# Substitutions in a helical minibinder against a bacterial very short patch repair endonuclease

Target, very short patch repair endonuclease: MTRVAEKISPETRSRMMSGIRGKNTRPEIAVRSFLHRNGLRFRLHGPQLPGKPDIVLPRWNAVVFVHGCFWHGHLGCRYFKLPKTRVDFWKTKINDNSRRDSLAVDLLREAGWRVAIIWECALRDDPGHGLDELLQFLRSKDPLIEVTSYRK

Binder, starting design: SEKEILEALLDMVDFMKFSAMEQKSWYSDKNFNKFFPGPDDKEIVKKLKEKIKVLEEIEKELFELLKKQ

Computed backbone of the complex, before any changes:
Amino acid sequence: MTRVAEKISPETRSRMMSGIRGKNTRPEIAVRSFLHRNGLRFRLHGPQLPGKPDIVLPRWNAVVFVHGCFWHGHLGCRYFKLPKTRVDFWKTKINDNSRRDSLAVDLLREAGWRVAIIWECALRDDPGHGLDELLQFLRSKDPLIEVTSYRK
Amino acid sequence: SEKEILEALLDMVDFMKFSAMEQKSWYSDKNFNKFFPGPDDKEIVKKLKEKIKVLEEIEKELFELLKKQ
């Protein structure tokens, strides 16, 4: 352990941080399973699309982001609480994520994609209702939806 | 510098800790689990609790080492 505390290159640090970011989280798997059971074909992850959407549905011209309320800074949400240590670090990180989220949605919509954001709070407080709203959006022509517990 | 290395390690440990905490909260969520039941949720939660405990111990050690910088 002490020998590992020597220098870590910026490239090594970047690779380590990338490996820590979660993919295929429990809510992502649940949303995919729900879409599959409802006959909606999709591709996993869109690394070439702005914001790297969690789910891409080309047949429906739509993408879905499954947002953790902490990581994406869901203001006014009971699931979003800043840690009491390293407050400036976390504020900067979450604000950067929120800015990238907004830009990604703008770029996706400019490219003609319909965008759905389903928040952690929706899936926790009433998952059945939240998933039904997502399904209705996908089968609609609406350009954008944010599925939150406040909108129910 | 040693301080920069310790700060980088602390960043990684904090990301790992909060990621594990988020996953534990999903596997422990009553409403979500009724809708999406999993046969090994209790075992996964137990392993996540152990992981979080280890990460908290490492975080504490890194904080103390940084105080000496």
């Amino acid at each position: 352990m002490t020998r590992v505390a020597e220098k870590i290159s910026p490239e090594t640090r970047s690779r380590m941080m990338s490996g820590i970011r979660g993919k295929n989280t429990r809510p992502e798997i649940a949303v995919r399973s729900f879409l599959h059971r409802n006959g909606l074909r999709f591709r996993l992850h869109g690394p070439q699309l702005p914001g790297k959407p969690d789910i891409v549905l080309p047949r429906w011209n739509a993408v879905v982001f499954v947002h953790g309320c902490f990581w994406h800074g869901h203001l006014g949400c009971r699931y979003f609480k800043l840690p009491k240590t390293r407050v400036d670090f976390w504020k900067t990180k979450i604000n950067d994520n929120s800015r990238r989220d907004s830009l990604a949605v703008d770029l996706l919509r400019e490219a003609g994609w319909r965008v759905a954001i389903i928040w952690e709070c929706a899936l926790r407080d009433d998952p059945g209702h939240g998933l039904d709203e997502l399904l209705q959006f996908l089968r609609s022509k609406d350009p954008l939806i944010e599925v939150t517990s406040y909108r129910k | 510098s040693e301080k920069e290395i310790l700060e980088a390690l602390l960043d990684m440990v904090d990301f790992m800790k909060f990621s594990a905490m988020e996953q534990k909260s999903w596997y422990s969520d009553k409403n979500f689990n009724k809708f999406f039941p999993g046969p090994d949720d209790k075992e996964i939660v137990k392993k996540l609790k152990e992981k979080i405990k280890v990460l908290e111990e490492i975080e504490k050690e890194l904080f103390e080492l940084l105080k000496k910088q």

The effects described here, structures and outcomes alike, are computed by structure prediction, not measured, and real binding may differ. "The parent" is the best design so far.

The binder has three helices. Helix 1 crosses a nonpolar strip of the target (M16, M17, I20) and an aromatic cluster (F70, W71, F89, W90), flanked by R13 and R86. Its far end, with helix 2 and the loop that follows, meets R26, P27 and A30 and the segment from E120 to L131. Helix 3 adds little contact.

## L9I, M12V and G38A

In helix 1, L9 lightly touches the target's A5 and I8, and M12 packs on M16, M17 and I20. G38, in the loop before helix 3, grazes R26. For the binder carrying L9I, M12V and G38A, the association with the target is predicted to be favored over the parent, and this mutant becomes the new parent. V12 keeps only M17, I9 has no steady contact, A38 still grazes R26, and the binder's D41 loses its salt bridge with R26. Contacts shrink, so they do not explain the gain.

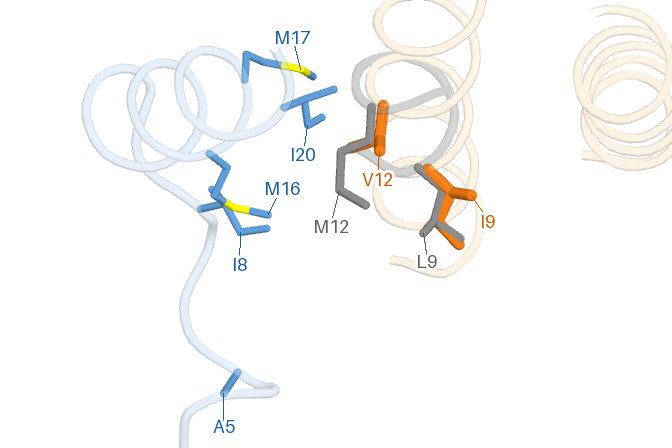
Binder substitutions M12V and L9I near target residues A5, I8, M16, M17 and I20, with the old side chains gray, the new ones orange and the target blue. The close-ups each come from a single predicted structure, whose polar contacts are dashed; the text counts only contacts that most of the models share.

## F32N and A38G

F32, in helix 2, packs on R26, A30 and L123 of the target, while A38 grazes R26. With F32N and A38G, the predicted hold of the binder on the target loosens greatly, and the parent stays. The model finds no reliable placement for this mutant, so no new contacts can be read. A likely reason is the polar side chain that N32 sets against nonpolar A30 and L123.

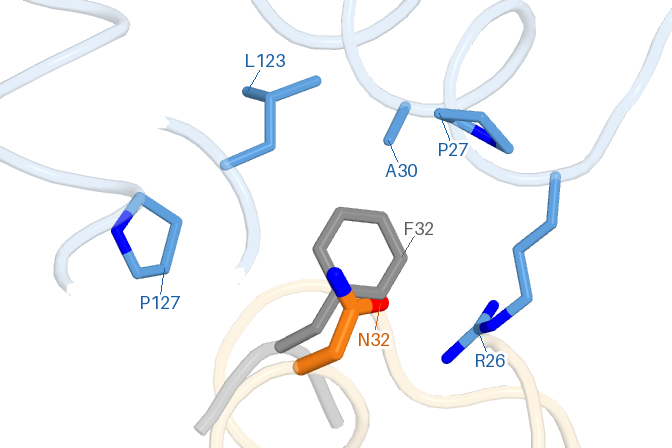
F32N, laid onto the parent's pose, near target residues R26, P27, A30, L123 and P127.

## S25G and D29S

Late in helix 1, S25 lightly touches E120 and R124. D29, in the loop after it, packs on R124 and forms a salt bridge with it. Carrying S25G and D29S, the binder is, in relation to the parent, improved in predicted binding, and it becomes the parent. The backbone of G25 now hydrogen-bonds to R124, the side chain of S29 bonds to R124's backbone, and W26's backbone bonds to R26. W26 stops packing on R26, and N31 gives up its bond to R124's backbone. The new hydrogen bonds may offset the lost salt bridge.

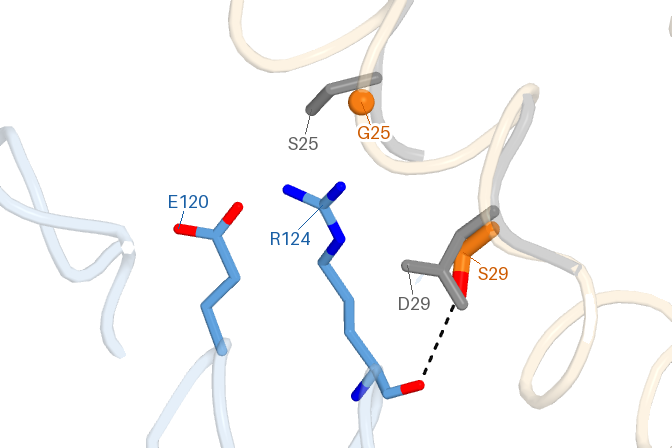
D29S and S25G beside target residues E120 and R124.

## E4R, Y27F and F35N

E4, near the start of helix 1, sits close to the target's E6, a like charge. Y27 packs on R26, and F35, in helix 2, packs on P127, G128 and L131. Seemingly, the affinity predicted for the E4R, Y27F, F35N variant is lower than the parent's, so the parent stays. R4 finds no steady contact, F27 still packs on R26, and N35 keeps only P127, even as D41 regains its salt bridge with R26. Asparagine is smaller than phenylalanine and polar, probably a poor cover for L131.

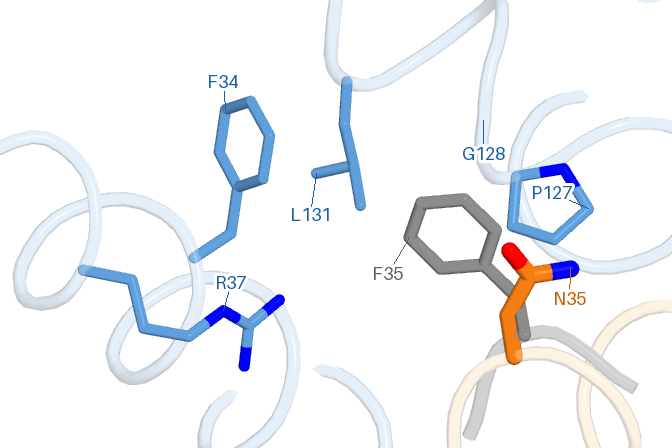
F35N near target residues F34, R37, P127, G128 and L131.

## L10F and N31L

L10, in helix 1, packs on R86. N31, at the start of helix 2, hydrogen-bonds through its side chain to the backbone of D125. Swapping in L10F and N31L is expected to leave a weaker binder of the target, and the parent is kept. F10 still packs on R86 and L31 packs on D125, but S29 stops packing on R124 and F63 on R86. That lost packing may be the cost, though the two substitutions cannot be separated.

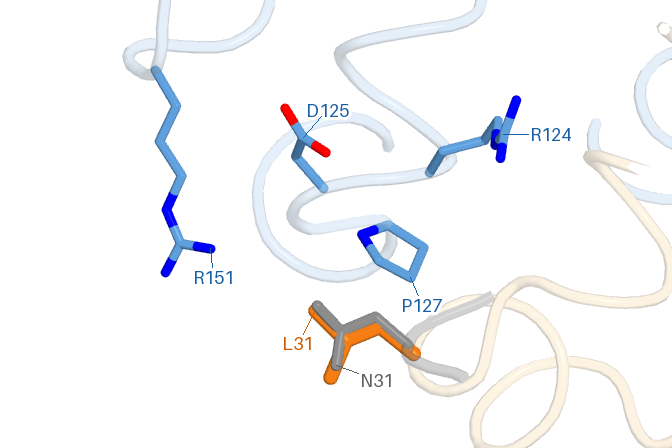
N31L near target residues R124, D125, P127 and R151.

## A8E and E22H

A8 grazes R13. Further along helix 1, E22 hydrogen-bonds to W71 while lying near E120, a like charge. For the binder carrying A8E and E22H, the association with the target is predicted to be strongly disfavored relative to the parent, which remains in place. E8 makes only slight contact with I8 and R13. H22 packs on F70 and W71 instead of hydrogen-bonding, and F18 no longer packs on W71. The histidine ring may crowd F18 there.

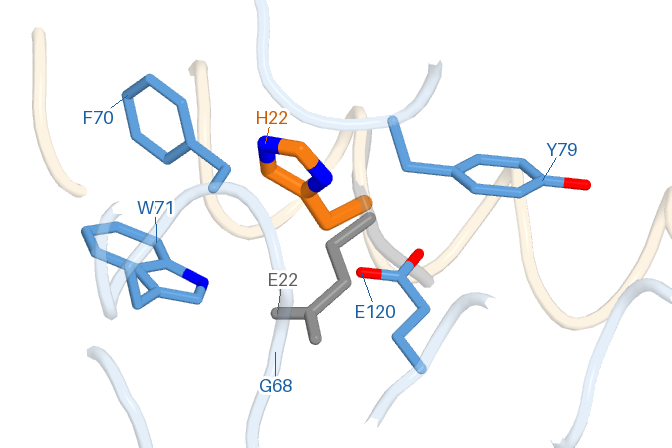
E22H near target residues G68, F70, W71, Y79 and E120.

## F18Y, N31P, F36L and D41A

F18 packs on F70, W71, P83 and W90, and N31 bonds to D125's backbone. F36, in the loop after helix 2, packs on A30 and L131, with a backbone hydrogen bond to R26. D41 has no steady contact. With F18Y, N31P, F36L and D41A, the predicted hold of the binder on the target tightens, and this mutant is the new parent. Y18 keeps all four contacts, P31 packs on D125, and A41 touches nothing. L36 keeps its backbone bond and packs on R26, I29 and A30. W26 adds packing on T25 and R26 and a hydrogen bond to E120, but leaves L123. These additions may help, though no single substitution can be credited.

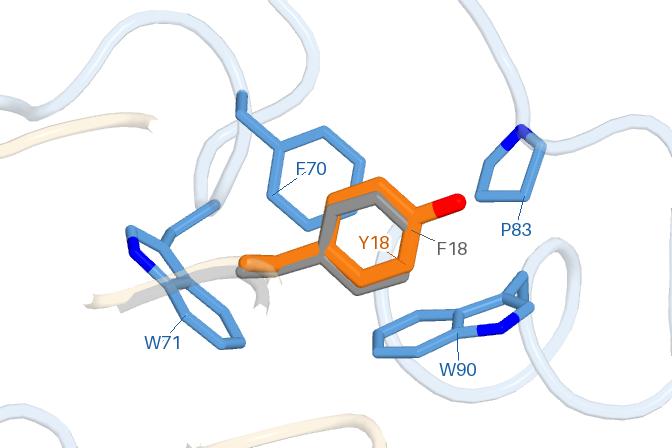
F18Y against target residues F70, W71, P83 and W90.

## I5N, E22N, L36I and F63M

I5 packs on A5, E22 bonds to W71, L36 has the contacts just described, and F63, in helix 3, packs on R86. Carrying I5N, E22N, L36I and F63M, the binder is, in relation to the parent, severely impaired in predicted binding, and the parent stands. The pose shifts. N5 and M63 have no steady contact, N22 packs on F70, and I36 keeps only A30. W26 loses T25 and its hydrogen bonds to R26 and E120, gaining A30 and L123, while Y27 bonds to R26. With losses so widespread, no one cause stands out.

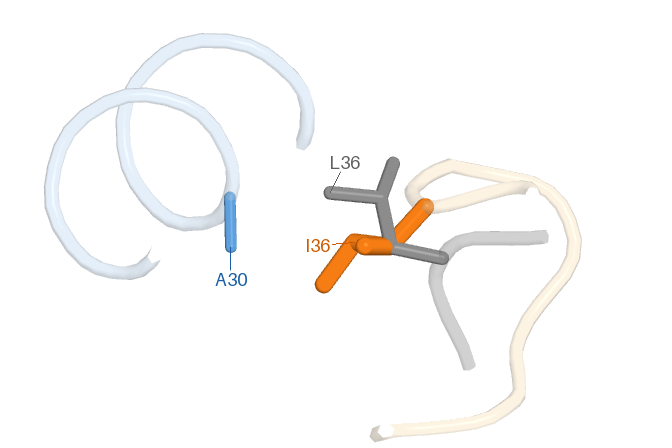
L36I near target residue A30, with the parent laid onto the new pose.

## E22S and G25S

E22 again bonds to W71 near E120, and G25 gives R124 a backbone hydrogen bond. Seemingly, the affinity predicted for the E22S, G25S variant is much lower than the parent's, and the parent is retained. S22 still bonds to W71, S25 keeps the backbone bond and adds another to R124, and S29 also bonds to R124. W26, however, trades T25 and its hydrogen bonds to R26 and E120 for packing on L123, which may outweigh the gains.

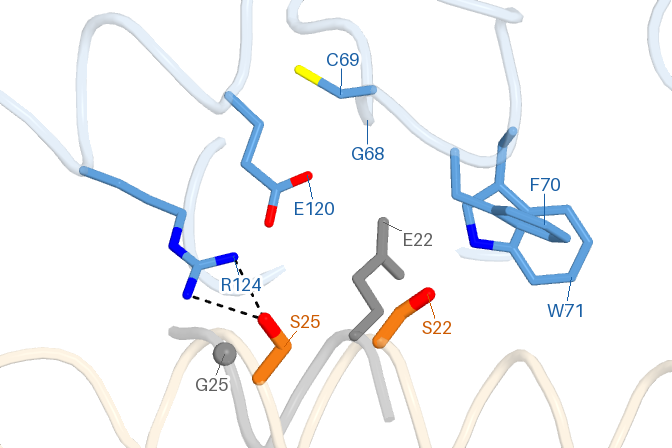
E22S and G25S near target residues G68, C69, F70, W71, E120 and R124.

## E4D and L36R

E4 now lightly touches K7 and R13, and L36 packs on R26, I29 and A30 with a backbone bond to R26. Swapping in E4D and L36R is expected to leave a weaker binder of the target, so the parent stays. D4 has no steady contact, and R36 packs only on P127. I5 leaves A5, and W26 loses its hydrogen bonds to R26 and E120 while packing on A30 and L123. S29 gains a bond to R124. A positive charge probably suits a site beside R26 poorly.

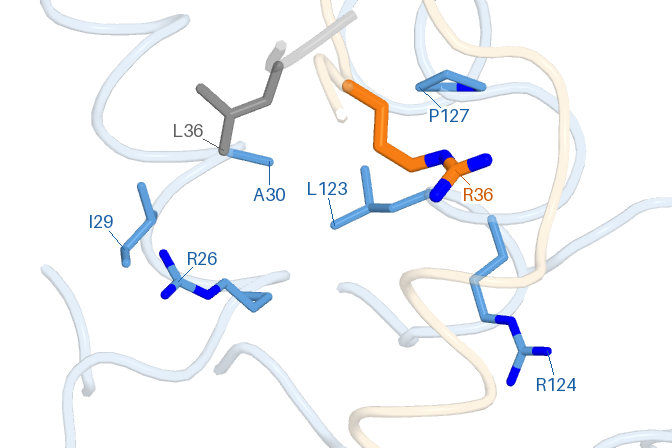
L36R near target residues R26, I29, A30, L123, R124 and P127.

## E2D, W26F and F35Y

E2 touches nothing steadily. W26 packs on T25, R26, P27 and E120, with hydrogen bonds to R26 (backbone) and E120. F35 packs on A30, F34, P127, G128 and L131. For the binder carrying E2D, W26F and F35Y, the association with the target is predicted to be disfavored relative to the parent, which is kept. D2 is still idle. F26 packs on P27, E120 and R124 without hydrogen bonds, and F32 leaves R124. Y35 bonds to R37 but loses A30 and F34. Phenylalanine's side chain cannot hydrogen-bond as tryptophan's can, a likely part of the cost.

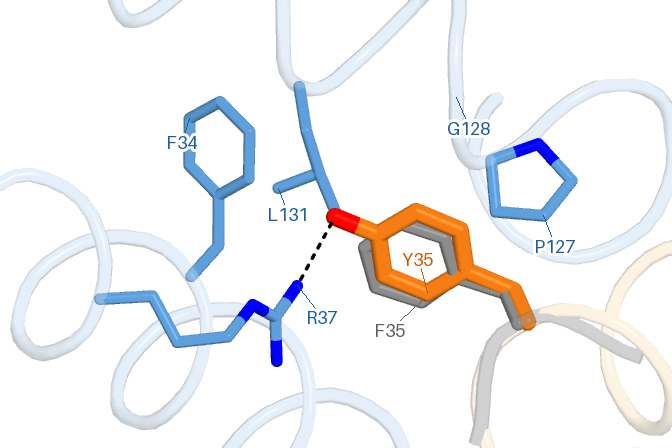
F35Y near target residues F34, R37, P127, G128 and L131, with the parent laid onto the new pose.

## D14L, F35M and E59M

D14, in helix 1, pairs with R86 in a salt bridge and packs on W90. F35 fills its usual site, and E59, in helix 3, grazes T85. With D14L, F35M and E59M, the predicted hold of the binder on the target loosens greatly, and the parent stays. L14 packs on T85 and W90, M35 keeps only P127 and L131, and M59 has no steady contact. E7 takes over the salt bridge with R86 and P31 reaches P127, but F15 leaves F89, Y18 leaves W90, and W26 loses its backbone bond. Losing the negative charge at position 14 may contribute.

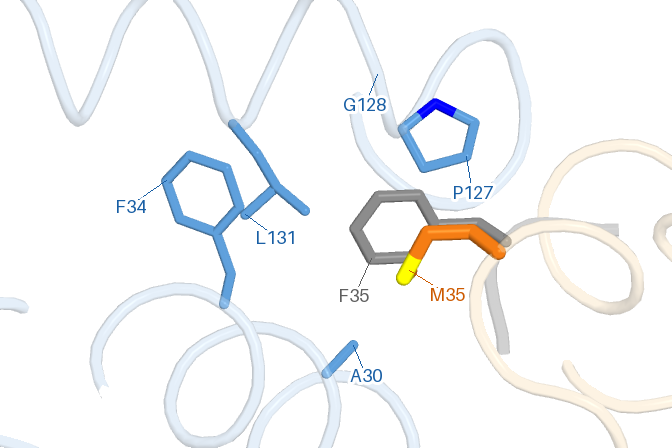
F35M near target residues A30, F34, P127, G128 and L131.

## F32Y and A38M

F32 now packs on R26, P27, A30, L123 and R124, and A38 grazes R26. Carrying F32Y and A38M, the binder is, in relation to the parent, severely impaired in predicted binding, and the parent remains. Y32 only grazes P127, and M38 touches nothing steadily. W26 swaps T25 and its hydrogen bonds for A30 and L123, and Y27 bonds to R26. Tyrosine keeps the ring, so its added polar hydroxyl is the likelier problem in this nonpolar pocket.

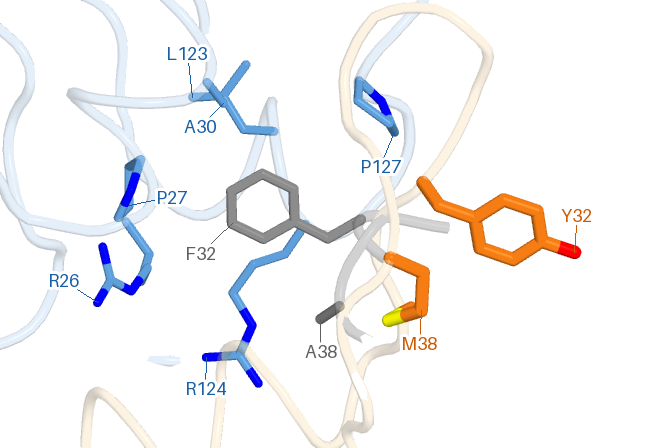
F32Y and A38M near target residues R26, P27, A30, L123, R124 and P127.

## L10Q, F15W and E22D

L10 packs on R86, E22 bonds to W71, and F15, in mid-helix 1, packs on M17, I20, W71, F89, W90 and K93. Seemingly, the affinity predicted for the L10Q, F15W, E22D variant is much lower than the parent's, and the parent stands. The mutant has no dependable pose, so its contacts are unknown. Tryptophan may simply be too large for a site so enclosed.

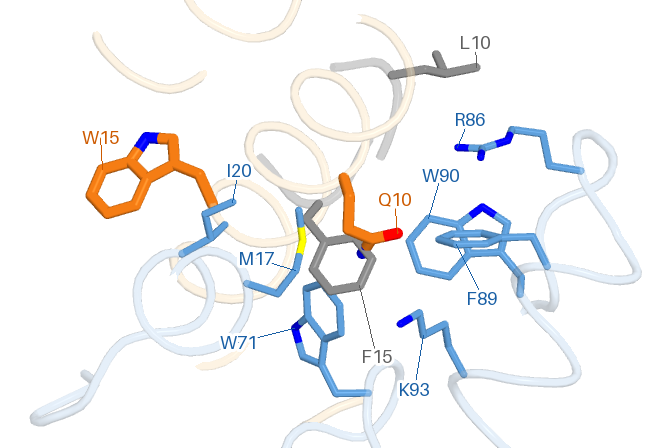
F15W and L10Q, laid onto the parent's pose, near target residues M17, I20, W71, R86, F89, W90 and K93.

## L10D, D11E, F35I and P37E

L10 packs on R86. D11 forms salt bridges with R13 and R86 and packs on M17 and F89. F35 is at its five-residue site, and P37 grazes R26. Swapping in L10D, D11E, F35I and P37E is expected to leave a much weaker binder of the target, and the parent is kept. Again no trustworthy pose emerges. Isoleucine, smaller and without a ring, may fill the F35 site poorly, but the four changes cannot be untangled.

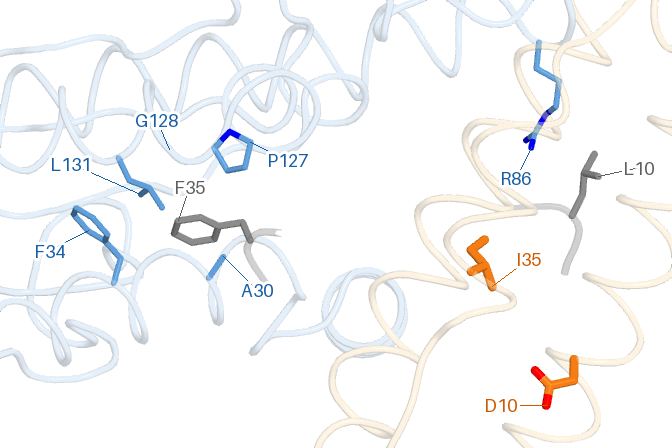
F35I and L10D, laid onto the parent's pose, near target residues A30, F34, R86, P127, G128 and L131.

## V12R, Y27I and F35M

V12 packs on M17 and I20, Y27 on R26, and F35 on its five residues. For the binder carrying V12R, Y27I and F35M, the association with the target is predicted to be strongly disfavored relative to the parent, which stays. The pose shifts. R12 has no steady contact, I27 packs on T25, and M35 loses only A30. E22 packs on G68 and bonds to the backbones of C69 and F70, but I5 leaves A5, D11 loses R13, and F15 leaves M17. A charged arginine is probably unwelcome beside M17 and I20.

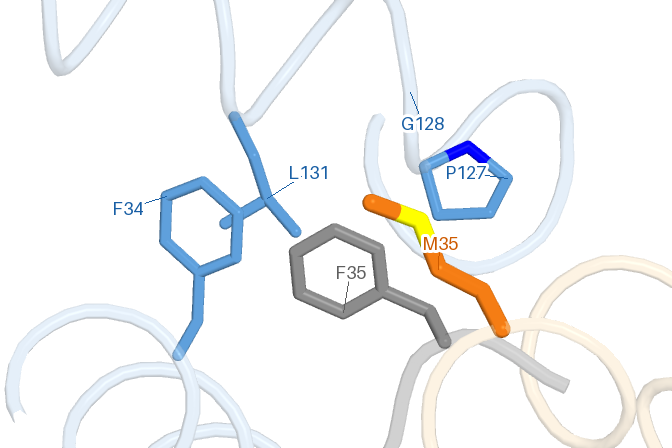
F35M near target residues F34, P127, G128 and L131, with the parent laid onto the new pose.

## W26M and Y27Q

W26 packs on T25, R26, P27 and E120 and hydrogen-bonds to R26 and E120, while Y27 packs on R26. With W26M and Y27Q, the predicted hold of the binder on the target loosens, and the parent stays. M26 packs on P27, E120 and R124, and Q27 hydrogen-bonds to R26. I5 reaches M1, but F32 leaves R124, N33 loses its bond to R26, and F35 leaves G128. Methionine, like phenylalanine, lacks tryptophan's hydrogen-bonding side chain.

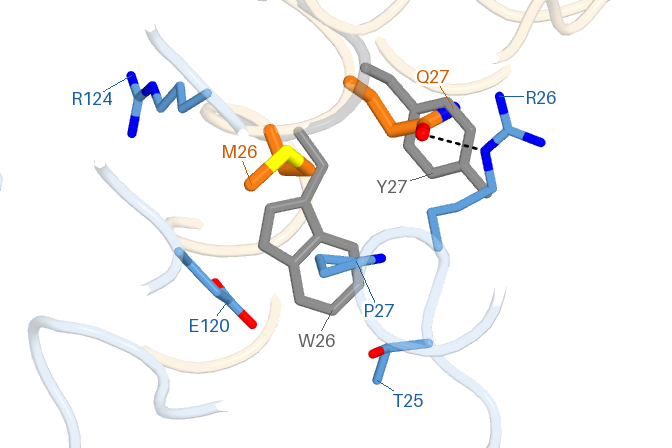
W26M and Y27Q near target residues T25, R26, P27, E120 and R124.

## I5L and L36R

I5 packs on A5, and L36 on R26, I29 and A30 with its backbone bond to R26. Carrying I5L and L36R, the binder is, in relation to the parent, impaired in predicted binding, and the parent remains. L5 still packs on A5. R36 bonds to the backbones of L123 and R124 and packs on R124 and P127. Y27 bonds to R26, while W26 trades T25 and its hydrogen bonds for A30 and L123. Placing arginine near R26 and R124 probably costs more than its new bonds return.

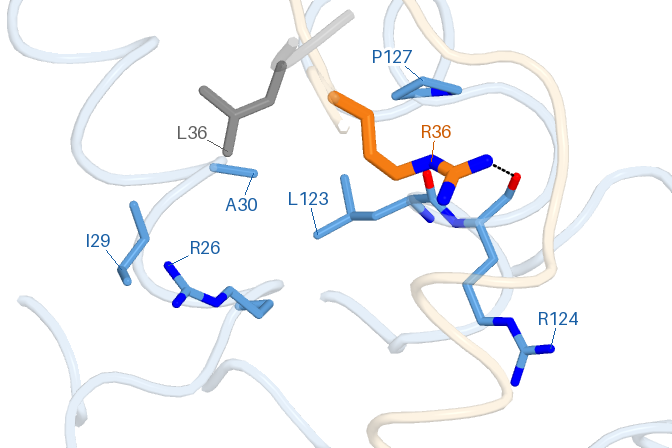
L36R near target residues R26, I29, A30, L123, R124 and P127.

## L10M and D11S

L10 packs on R86, and D11 holds R13 and R86 in salt bridges while packing on M17 and F89. Seemingly, the affinity predicted for the L10M, D11S variant is lower than the parent's, so the parent stands. M10 still packs on R86, but S11 has no steady contact. S19 gains I20 and W26 gains L123, while F15 leaves F89 and W26 loses T25 and its backbone bond. Serine has no charge to offer the two arginines, the likeliest loss.

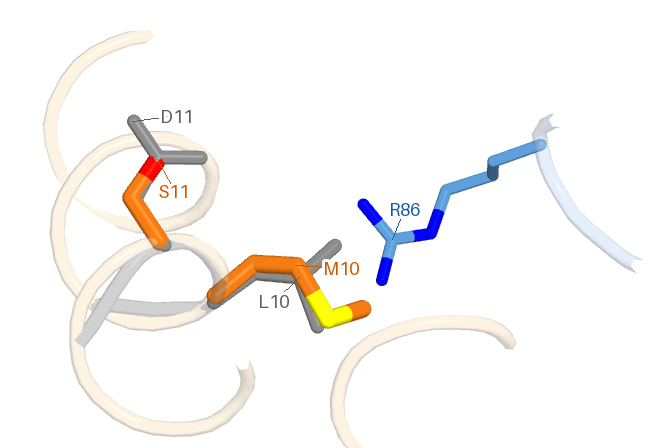
D11S and L10M near target residue R86, with the parent laid onto the new pose.

## The final design

The best design overall is the parent set by F18Y, N31P, F36L and D41A, which also carries L9I, M12V, G38A, S25G and D29S. It is predicted to bind far better than the starting design, in a confidently modelled pose.

Final binder: SEKEILEAILDVVDFMKYSAMEQKGWYSSKPFNKFLPAPDAKEIVKKLKEKIKVLEEIEKELFELLKKQ

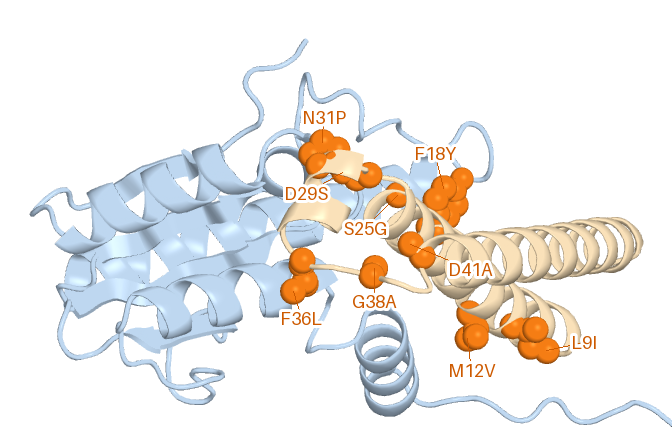
The whole complex, target pale blue and binder pale orange, with the side chains that differ from the starting design as orange spheres.

## What this target wants from a binder

The predictions favor a nonpolar, partly aromatic face on helix 1. I5, V12, F15 and Y18 cover A5, M17, I20 and the aromatic cluster, and L10 lies on R86. Every mutant altered at 5, 10 or 15 is predicted to be weaker, always alongside other changes. At position 12, valine is tolerated, while arginine appears only in a much weaker mutant.

Acidic residues belong beside the arginines: D11 near R13 and R86, and D14 near R86. E22 is also best kept, since histidine, asparagine, serine and aspartate all appear in much weaker mutants, although the contacts do not fully say why. Not every salt bridge matters, as D29 and D41 are both replaced in the final design.

At the far end, the predictions favor W26 for its packing and hydrogen bonds, F32 for the pocket around A30 and L123, and F35 for P127 to L131. No replacement tried at these three positions does better, though each came with other substitutions. Leucine suits position 36, where arginine fails in two different combinations. Small residues at 25 and 29 accompany a gain near R124, and proline is accepted at 31.

What to avoid is polar groups in the F32 pocket, positive charge at positions 12 and 36, and changes that cost W26 its hydrogen bonds to R26 and E120.